A phenylalanine stands out at this site as the only aromatic residue among the target's charged, polar and aliphatic ones. The target is a polymerase nucleotidyl transferase domain-containing protein from a Candidatus Woesearchaeota archaeon, possibly just one domain of it. All structures and binding outcomes here were computed, and none was measured.

Target sequence: MEHKLYIYEIVLNLLKAENHLRKIAKDLKINHMTIKRALDALVKENVLDVKEQGRNNIFTIKKTLEAQSIVLMAEAYKLMRLLKRHPELKQSISELKKLPTDLIVMFGSYAKGSETKDSDIDIFIETKDKKIREKAKLHSKFSIKIGDYEKENLLIKEIEKNHIILKGVESFYEKNNFFG

Starting antibody Fv: VH: DVQLQESGPSLVKPSQTLSLTCSVTGDKITVDYWSWIRKFPGNRLEYMGYVAPGGPADYNPSLKSRISITRDTSKNQYYLDLNSVTTEDTATYYCANGDLDYWGQGTLVTVSA VL: DIVLTQSPATLSVTPGNSVSLSCRASQSIFEELHWYQQKSHESPRLLIKFIDESLSGIPSRFSGSGSGTDFTLSINSVETEDFGMYFCQQSLLKHQTFGGGTKLEIK

Here is the predicted structure of the unmutated complex.
């Protein structure tokens, strides 16, 4: 189980941009050969494509069903990482997920990993129902934003860049059109 | 009840640094965002920046080269330093909390020779 | 930056009449639009938050409406104490912005 978790870190790295072996290993601070074996396995499993560009092999996430499945798992793994760092949030997040909405996303410092004890916990909930904002106030530090998923909106652009999806991973990827 | 009070000089010469203090009572400055806003003679409001609960600050891009917002948690105060002022920096300066629902009374700072 | 454009810049009204003040955002700000009143020699006072949520103690003649990019502050039967400046403000992002203001003055 432990060895499979760095696979998700690799996928998350490549979701931000295509990358090559040496840089992925440096970004994740993981042994170069460990990363090579994982990348080779992901290419074999139809998740990654590889292209030679000069002396470097450049890896990208494919648009295959296998890639989509792994990406959904990598997004869910982000929540697992959050709960390890902040087990005190488990109850309030569990209650938040019970809201009658399809997409709930954490953003801001908690999604970036730069949070402090006193930081706000920024939550976006896709809904047209204004009553949801009050129902979502399940923790004193929650800062709730509600709205539609509008790709040109500056908040949505920030969320697409850095996020932890609490509910609706598939809906998020349908809306951002990453897999087309 | 949260209360905020600005203090500092009412007159600053061009090229000097404008330095203001906001004293906060009724809450600890470690639990919220704390803002500086200014109002120019033409009634235009400008959000200048904030200091976050953890201590980092972020600034209006138009001021980023000249502005510093800091805090002293032991005094429950936060500060504005605006470098290299000109007469265009003449304004009433307000401190406020992050949601902008608590404001100080404001202090007029005139920049003139 | 998110630009808020308020219109008109000045609104002259006879007490007892009703008025509407406009705020238009350069992009959708969801419900993150708030209204402030500032009278001479006073600090801004929050009247309405999140488009239409009045604060306690705000007279019922003040109401807000709108969505997305177009927002309105309505004052039914303006009273003499209502004259002053009105600002809209957005909180979609941590770096907030204000509209240019509408001056409400006696006709």
């Amino acid at each position: 189980m432990e060895h499979k978790l760095y696979i998700y870190e690799i996928v998350l790295n490549l979701l931000k941009a295509e990358n090559h072996l040496r840089k992925i290993a440096k970004d994740l601070k993981i042994n170069h050969m460990t990363i090579k074996r994982a990348l080779d396995a992901l290419v074999k499993e139809n998740v990654l494509d590889v292209k030679e560009q000069g002396r470097n092999n450049i890896f990208t996430i494919k648009k295959t069903l296998e890639a989509q499945s792994i990406v959904l798992m990598a997004e869910a793994y982000k929540l697992m990482r959050l709960l390890k760092r902040h087990p005190e949030l488990k109850q309030s997040i569990s209650e938040l997920k019970k809201l009658p909405t399809d997409l709930i996303v954490m953003f801001g410092s908690y999604a970036k990993g730069s949070e402090t004890k006193d930081s706000d916990i920024d939550i976006f909930i896709e809904t047209k129902d204004k009553k949801i904002r009050e129902k979502a106030k399940l923790h004193s530090k929650f800062s709730i934003k509600i709205g539609d998923y509008e790709k040109e909106n500056l908040l949505i652009k920030e969320i697409e860049k850095n996020h932890i999806i609490l509910k609706g991973v598939e809906s998020f990827y349908e809306k951002n059109n990453f897999f087309g | 009840d949260v209360q905020l009070q600005e203090s500092g000089p009412s007159l600053v010469k061009p090229s000097q640094t404008l330095s203001l203090t906001c004293s906060v009572t009724g809450d600890k400055i470690t639990v919220d965002y704390w803002s500086w806003i200014r109002k120019f003679p033409g009634n235009r409001l400008e959000y200048m920046g904030y200091v976050a609960p953890g201590g980092p600050a972020d600034y209006n891009p138009s001021l980023k080269s000249r502005i510093s917002i800091t805090r002293d948690t032991s005094k429950n105060q936060y500060y504005l330093d605006l470098n290299s002022v000109t007469t265009e920096d003449t304004a009433t300066y307000y401190c406020a909390n992050g949601d902008l629902d608590y404001w100080g009374q404001g202090t007029l700072v005139t920049v003139s020779a | 930056d998110i630009v808020l454009t308020q219109s008109p810049a000045t609104l002259s009204v006879t007490p007892g009449n009703s008025v509407s003040l406009s705020c238009r955002a350069s992009q959708s700000i969801f419900e993150e639009l708030h209204w402030y009143q500032q009278k001479s020699h006073e600090s801004p006072r929050l009247l309405i938050k999140f488009i239409d949520e009045s604060l306690s103690g705000i007279p019922s003649r003040f109401s807000g409406s709108g969505s997305g990019t177009d927002f309105t502050l309505s004052i039914n039967s303006v009273e003499t104490e209502d004259f002053g400046m009105y600002f809209c403000q957005q909180s979609l992002l941590k770096h907030q912005t204000f509209g240019g203001g509408t001056k409400l003055e006696i006709k």

HC and LC mark the binder's heavy and light chains, each numbered sequentially, and residues without either prefix belong to the target. Each round mutated the parent, meaning the best design so far, and was compared with it.

## Round 1: LC Gln27→Asn + Ser28→Asp

In CDR-L1, LC Gln27 lay against Leu154 and hydrogen-bonded to its backbone, while LC Ser28 hydrogen-bonded to Glu150 and, through its own backbone, to Asn153. The double mutant was predicted to perform far worse than the parent.

No reliable binding pose emerged. Asparagine may have been too short to reach Leu154, and aspartate may have been repelled by Glu150, but the two effects could not be separated.

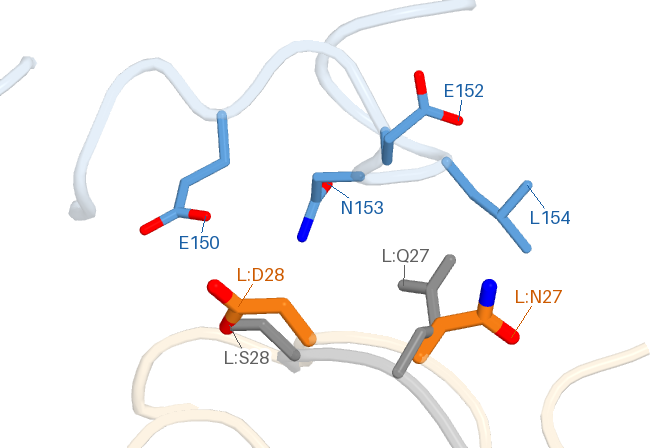
LC Gln27→Asn + Ser28→Asp near Glu150, Asn153 and Leu154, with old side chains gray, new ones orange and target residues blue. These views use one predicted model apiece and draw its polar contacts as dashes; the text counts only contacts that most of the models share.

## Round 2: LC Leu92→Tyr

LC Leu92, in CDR-L3, rested against Leu155. With tyrosine there, the model expected binding to fall sharply.

The complex could not be modelled with confidence. A compact leucine pairing probably suited this spot better than a large ring with a polar tip.

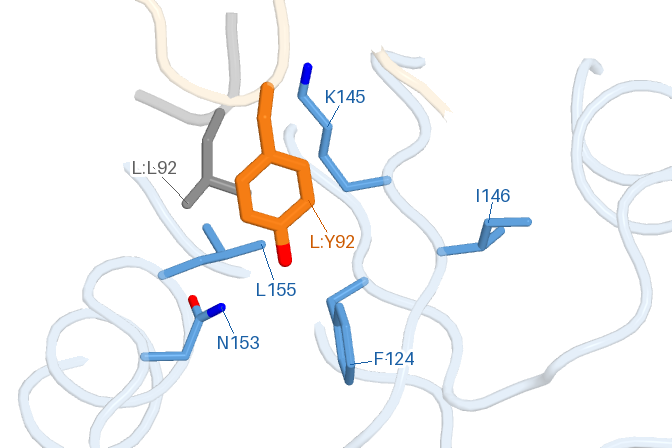
LC Leu92→Tyr with target Phe124, Lys145 and Leu155.

## Round 3: LC Phe30→Met

LC Phe30, in CDR-L1, nestled among Phe124, Ile146, Gly147, Asp148, Glu150, Asn153, Leu155 and Ile156. For the methionine variant, the predicted strength of binding shrank.

Methionine kept only Phe124, Leu155 and Ile156, and a new salt bridge from LC Glu31 to Lys130 did not compensate. A thin, flexible chain likely could not fill the pocket as the flat ring had.

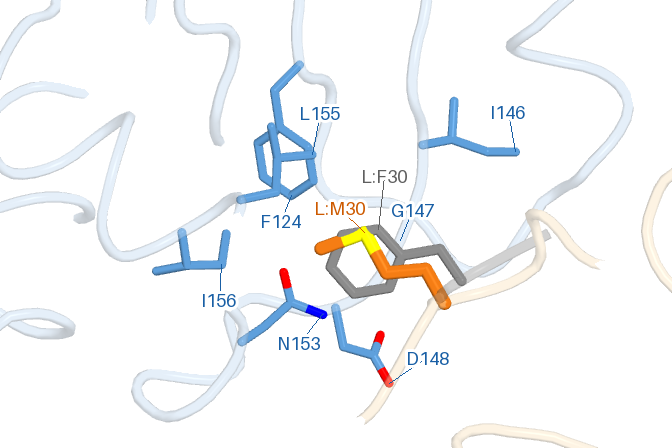
LC Phe30→Met among target Phe124, Ile146, Leu155 and Ile156.

## Round 4: LC Glu31→Leu

Next along CDR-L1, LC Glu31 touched Ile146 and Arg133, forming a salt bridge with the latter. Swapping in leucine raised predicted affinity, and this design became the parent.

LC Leu31 gave up the bridge and settled against Lys130 and Ile146. An uncharged side chain may fit better here, since tucking a carboxylate beside isoleucine costs hydration that a salt bridge does not always repay.

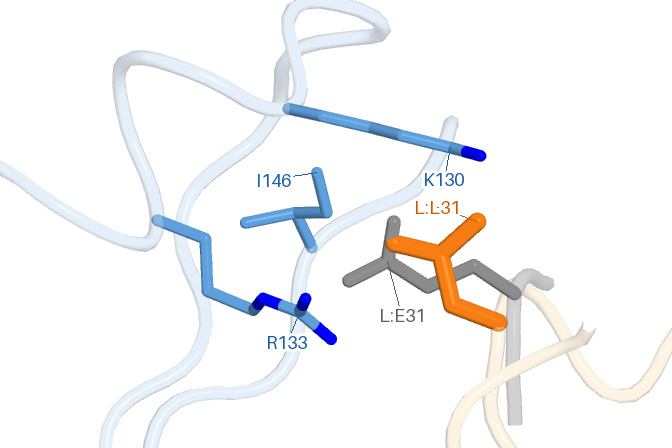
LC Glu31→Leu beside target Lys130, Arg133 and Ile146.

## Round 5: HC Asp99→Lys

HC Asp99, in CDR-H3, had no lasting contact with the target. The lysine form performed better than the parent in the prediction and was carried forward.

Lysine made no lasting contact either, so the contacts did not explain the gain. An effect on loop shape or long-range electrostatics was possible.

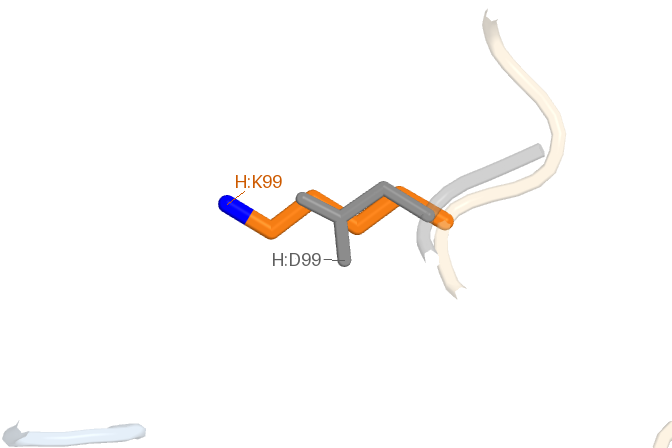
HC Asp99→Lys, with no target residue close enough to draw.

## Round 6: LC Leu31→Gln

LC Leu31 sat against Lys130 and Ile146. With glutamine, the model expected binding to hold, and leucine stayed.

Glutamine touched the same residues, while the Arg133 salt bridge passed from LC Glu53 to LC Glu32. This suggested that the earlier gain owed more to removing glutamate's charge than to leucine's hydrophobicity.

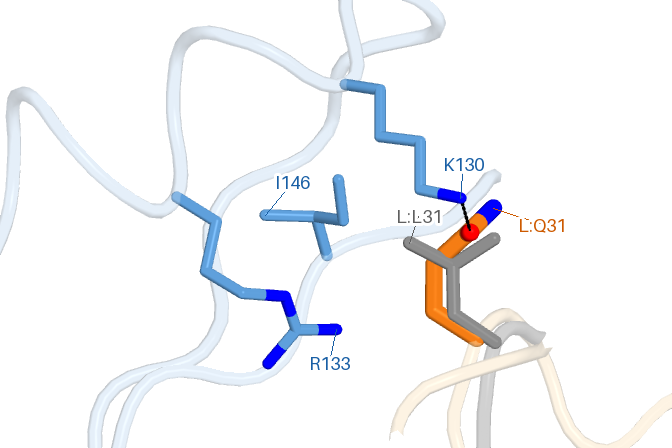
LC Leu31→Gln beside target Lys130, Arg133 and Ile146.

## Round 7: LC Phe50→Trp + Leu92→Arg

LC Phe50, in CDR-L2, leaned on Arg133 and made a backbone hydrogen bond to Lys130, while LC Leu92 met Leu155. For this variant, computed binding strength dropped steeply.

The model found no convincing pose. Arginine would have brought charge to a nonpolar contact near Lys145, and tryptophan may have crowded Arg133. Either could have been responsible.

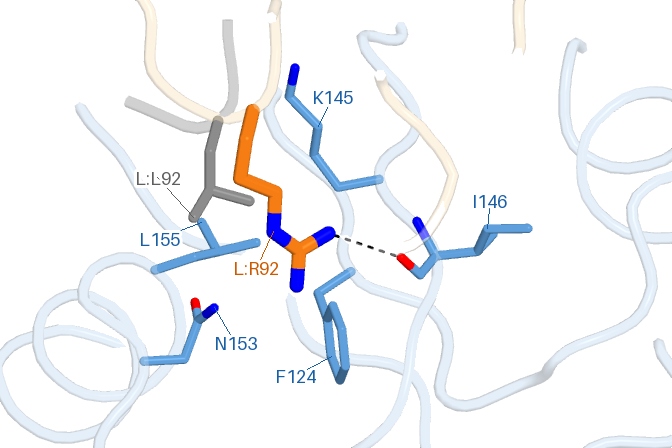
LC Leu92→Arg with target Phe124, Lys145 and Leu155.

## Round 8: HC Gly98→Lys + LC Ile29→Leu

Neither HC Gly98 in CDR-H3 nor LC Ile29 in CDR-L1 consistently touched the target. Together, the mutations raised predicted affinity, and both entered the parent.

The new residues also stayed off the target, but contacts shifted elsewhere. HC Tyr33 gained a hydrogen bond to the Asp120 backbone, and LC Gln27 gained one to Asn153. LC Ser28 lost its bond to Glu150, while LC Lys94 lost its salt bridges to Asp120 and Asp122 and ended up near the like-charged Lys112. The loops may have settled differently, though neither mutation could be credited alone.

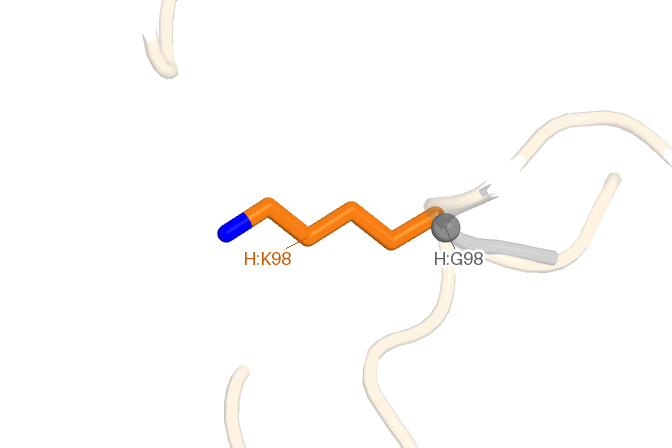
HC Gly98→Lys, with no target residue within drawing range.

## Round 9: LC Phe50→Leu + Leu92→Asn

LC Phe50 still lay against Arg133, and LC Leu92 against Leu155. The mutated form was predicted to do far worse than the parent.

No dependable pose was obtained. Losing the ring beside arginine could have hurt, as could placing a polar amide against Leu155. Every replacement of LC Leu92 had now fared badly, although only tyrosine was tested alone.

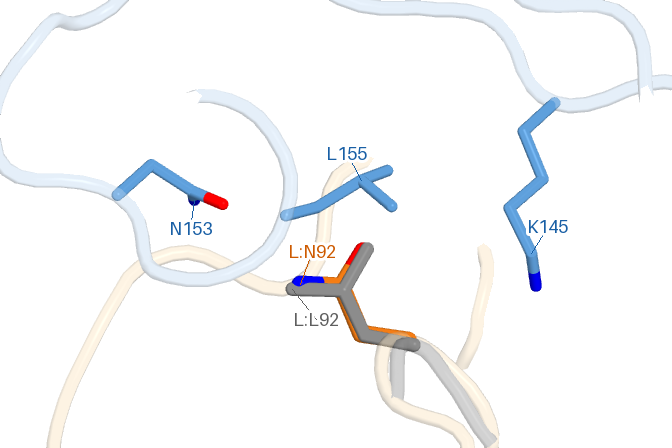
LC Leu92→Asn near target Lys145, Asn153 and Leu155.

## Round 10: LC Asp52→Glu

In this parent, LC Asp52 of CDR-L2 only grazed Lys130. For glutamate, the model expected binding to stay about level, so aspartate remained.

The longer side chain formed a salt bridge with Lys130. The pair probably gained little because water already stabilizes charges at an interface's edge.

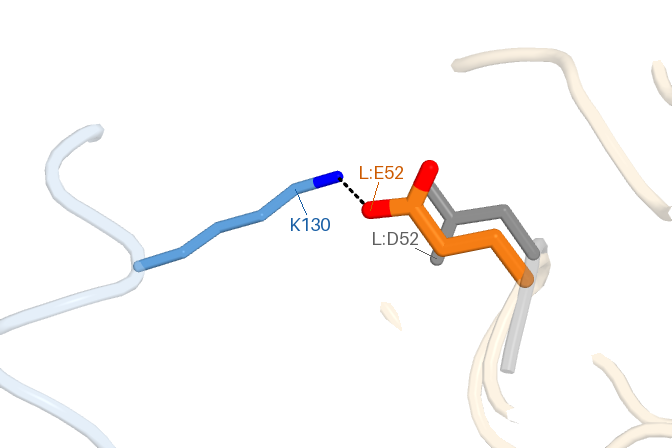
LC Asp52→Glu beside target Lys130.

## Round 11: LC Leu93→Arg

LC Leu93, in CDR-L3, sat against Leu154 and Leu155. For the arginine variant, predicted binding strength shrank drastically.

Arginine still touched Leu154, hydrogen-bonded to its backbone and formed a salt bridge with Glu158, but it lost Leu155. Elsewhere, LC Ser28 regained Glu150 and LC Lys94 left Lys112. These polar gains apparently could not replace leucine's close fit against the target's leucine pair.

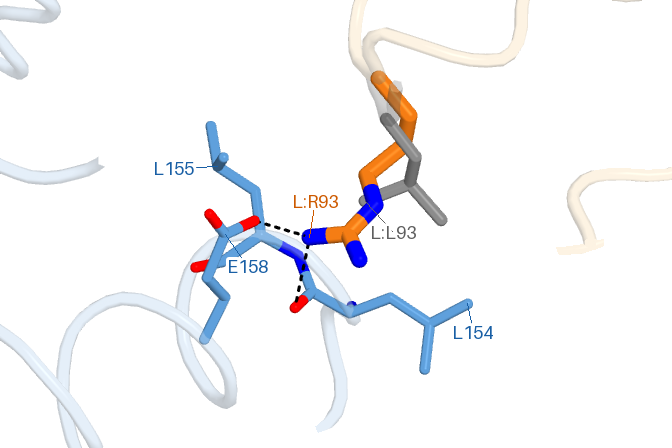
LC Leu93→Arg with target Leu154, Leu155 and Glu158.

## Round 12: HC Asp101→Thr

HC Asp101, in CDR-H3, made no sustained target contact. Threonine left predicted affinity essentially unchanged and was not kept.

It did not engage the target either. Removing negative charge from this loop therefore seemed insufficient as a general recipe.

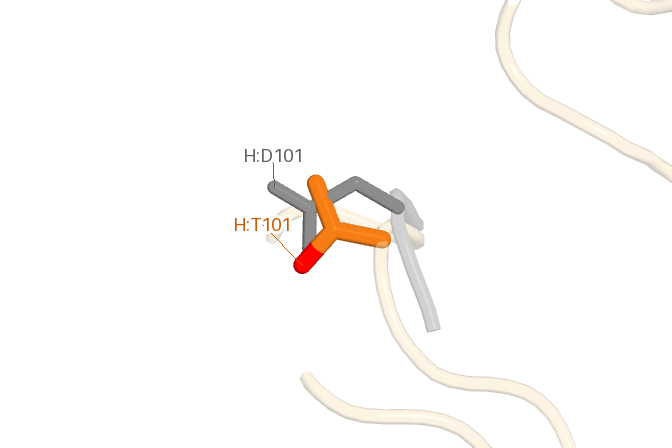
HC Asp101→Thr, with no target residue near enough to show.

## Round 13: LC Ser28→Tyr + Leu31→Gly

The backbone of LC Ser28 hydrogen-bonded to Asn153, and LC Leu31 contacted Lys130 and Ile146. This pair of mutations performed far worse than the parent in the model.

The binder could not be placed confidently. Tyrosine may have crowded the target loop, or glycine may have uncovered Ile146 and loosened the loop carrying LC Phe30.

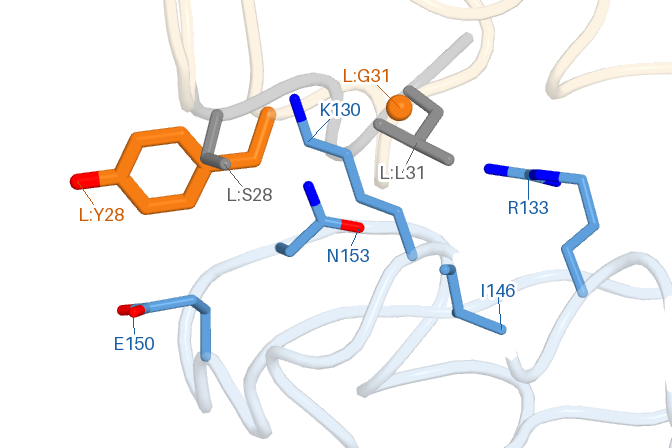
LC Ser28→Tyr + Leu31→Gly near target Lys130, Ile146, Glu150 and Asn153.

## Round 14: HC Val31→Arg + LC Glu53→Arg

HC Val31, in CDR-H1, brushed Asp118. LC Glu53, in CDR-L2, formed a salt bridge with Arg133 but lay near the like-charged Glu134. The model expected binding to hold with both arginines, and the parent stood.

HC Arg31 only skimmed Asp118 and Lys141, while LC Arg53 paired with Glu134 instead. With opposite charges side by side on the target, one bridge may simply have replaced another.

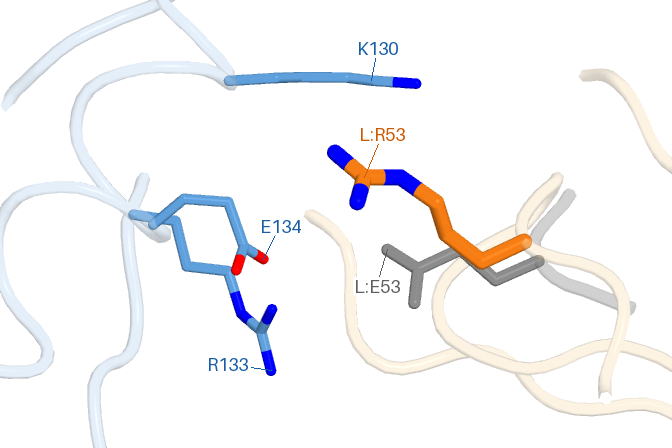
LC Glu53→Arg near target Lys130, Arg133 and Glu134.

## Round 15: LC Leu93→Phe

LC Leu93 contacted Leu154 and Leu155. With phenylalanine, the computed strength of binding fell a long way.

The ring touched both leucines, and LC Ser28 recovered its bond to Glu150. However, HC Tyr33 lost Asp120 altogether and LC Gln27 lost its hydrogen bond to Asn153. The extra bulk may have shifted the whole binder, which, alongside the arginine result, suggested that shape mattered as well as hydrophobicity.

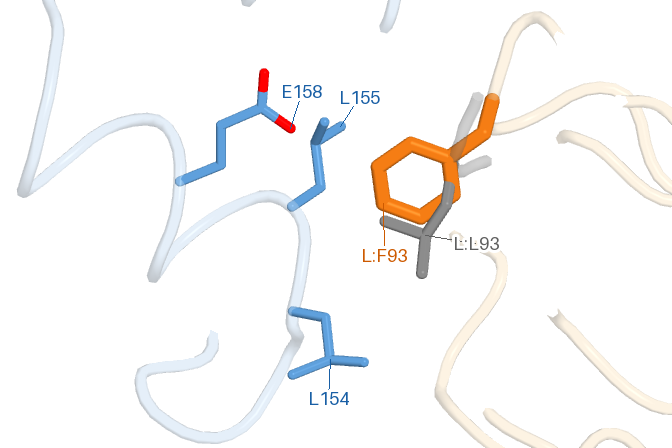
LC Leu93→Phe with target Leu154, Leu155 and Glu158.

## Round 16: HC Thr30→Gln

HC Thr30, in CDR-H1, made only glancing contact with Asp118. Glutamine kept predicted affinity about the same and was not adopted.

Its contact was equally faint, although HC Val31 gained a backbone hydrogen bond to Lys141. This position was probably too peripheral to matter much.

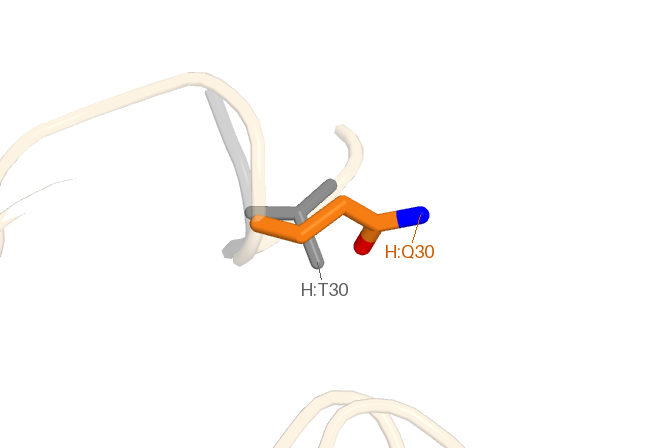
HC Thr30→Gln, with no target residue close enough to appear.

## The resulting design

The best design came from round 8 and carried HC Gly98→Lys + Asp99→Lys and LC Ile29→Leu + Glu31→Leu. It had a confidently modelled interface and was predicted to bind far better than the start.

Final sequence: VH: DVQLQESGPSLVKPSQTLSLTCSVTGDKITVDYWSWIRKFPGNRLEYMGYVAPGGPADYNPSLKSRISITRDTSKNQYYLDLNSVTTEDTATYYCANKKLDYWGQGTLVTVSA VL: DIVLTQSPATLSVTPGNSVSLSCRASQSLFLELHWYQQKSHESPRLLIKFIDESLSGIPSRFSGSGSGTDFTLSINSVETEDFGMYFCQQSLLKHQTFGGGTKLEIK

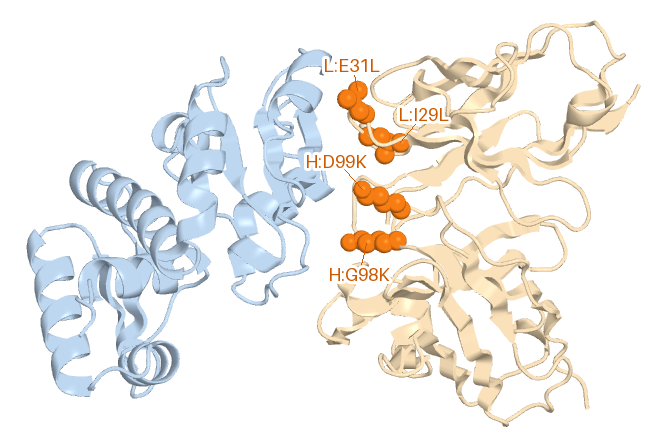
The final complex, with the target pale blue, the binder pale orange and side chains that differ from the start as orange spheres.

## What this target wants

The predictions favored a close-fitting, largely nonpolar light-chain core: the aromatic LC Phe30 in the pocket around Phe124, LC Leu92 against Leu155, and LC Leu93 against Leu154 and Leu155. At LC position 31, they preferred uncharged leucine or glutamine to glutamate.

Around that core, the best model retained LC Gln27 and LC Ser28 bonding to the Asn153–Leu154 stretch, LC Phe50 on Arg133, LC Glu32 and LC Ser91 on Lys145, and HC Tyr33 and HC Pro53 on Asp120 and Asp118. None was tested alone. The CDR-H3 lysines and LC Leu29 came with predicted gains despite making no steady contact.

The predictions argued against thinning LC Phe30, putting bulkier or charged residues in place of the CDR-L3 leucines, and trading close packing for salt bridges. New charge pairs at the rim brought little modelled benefit.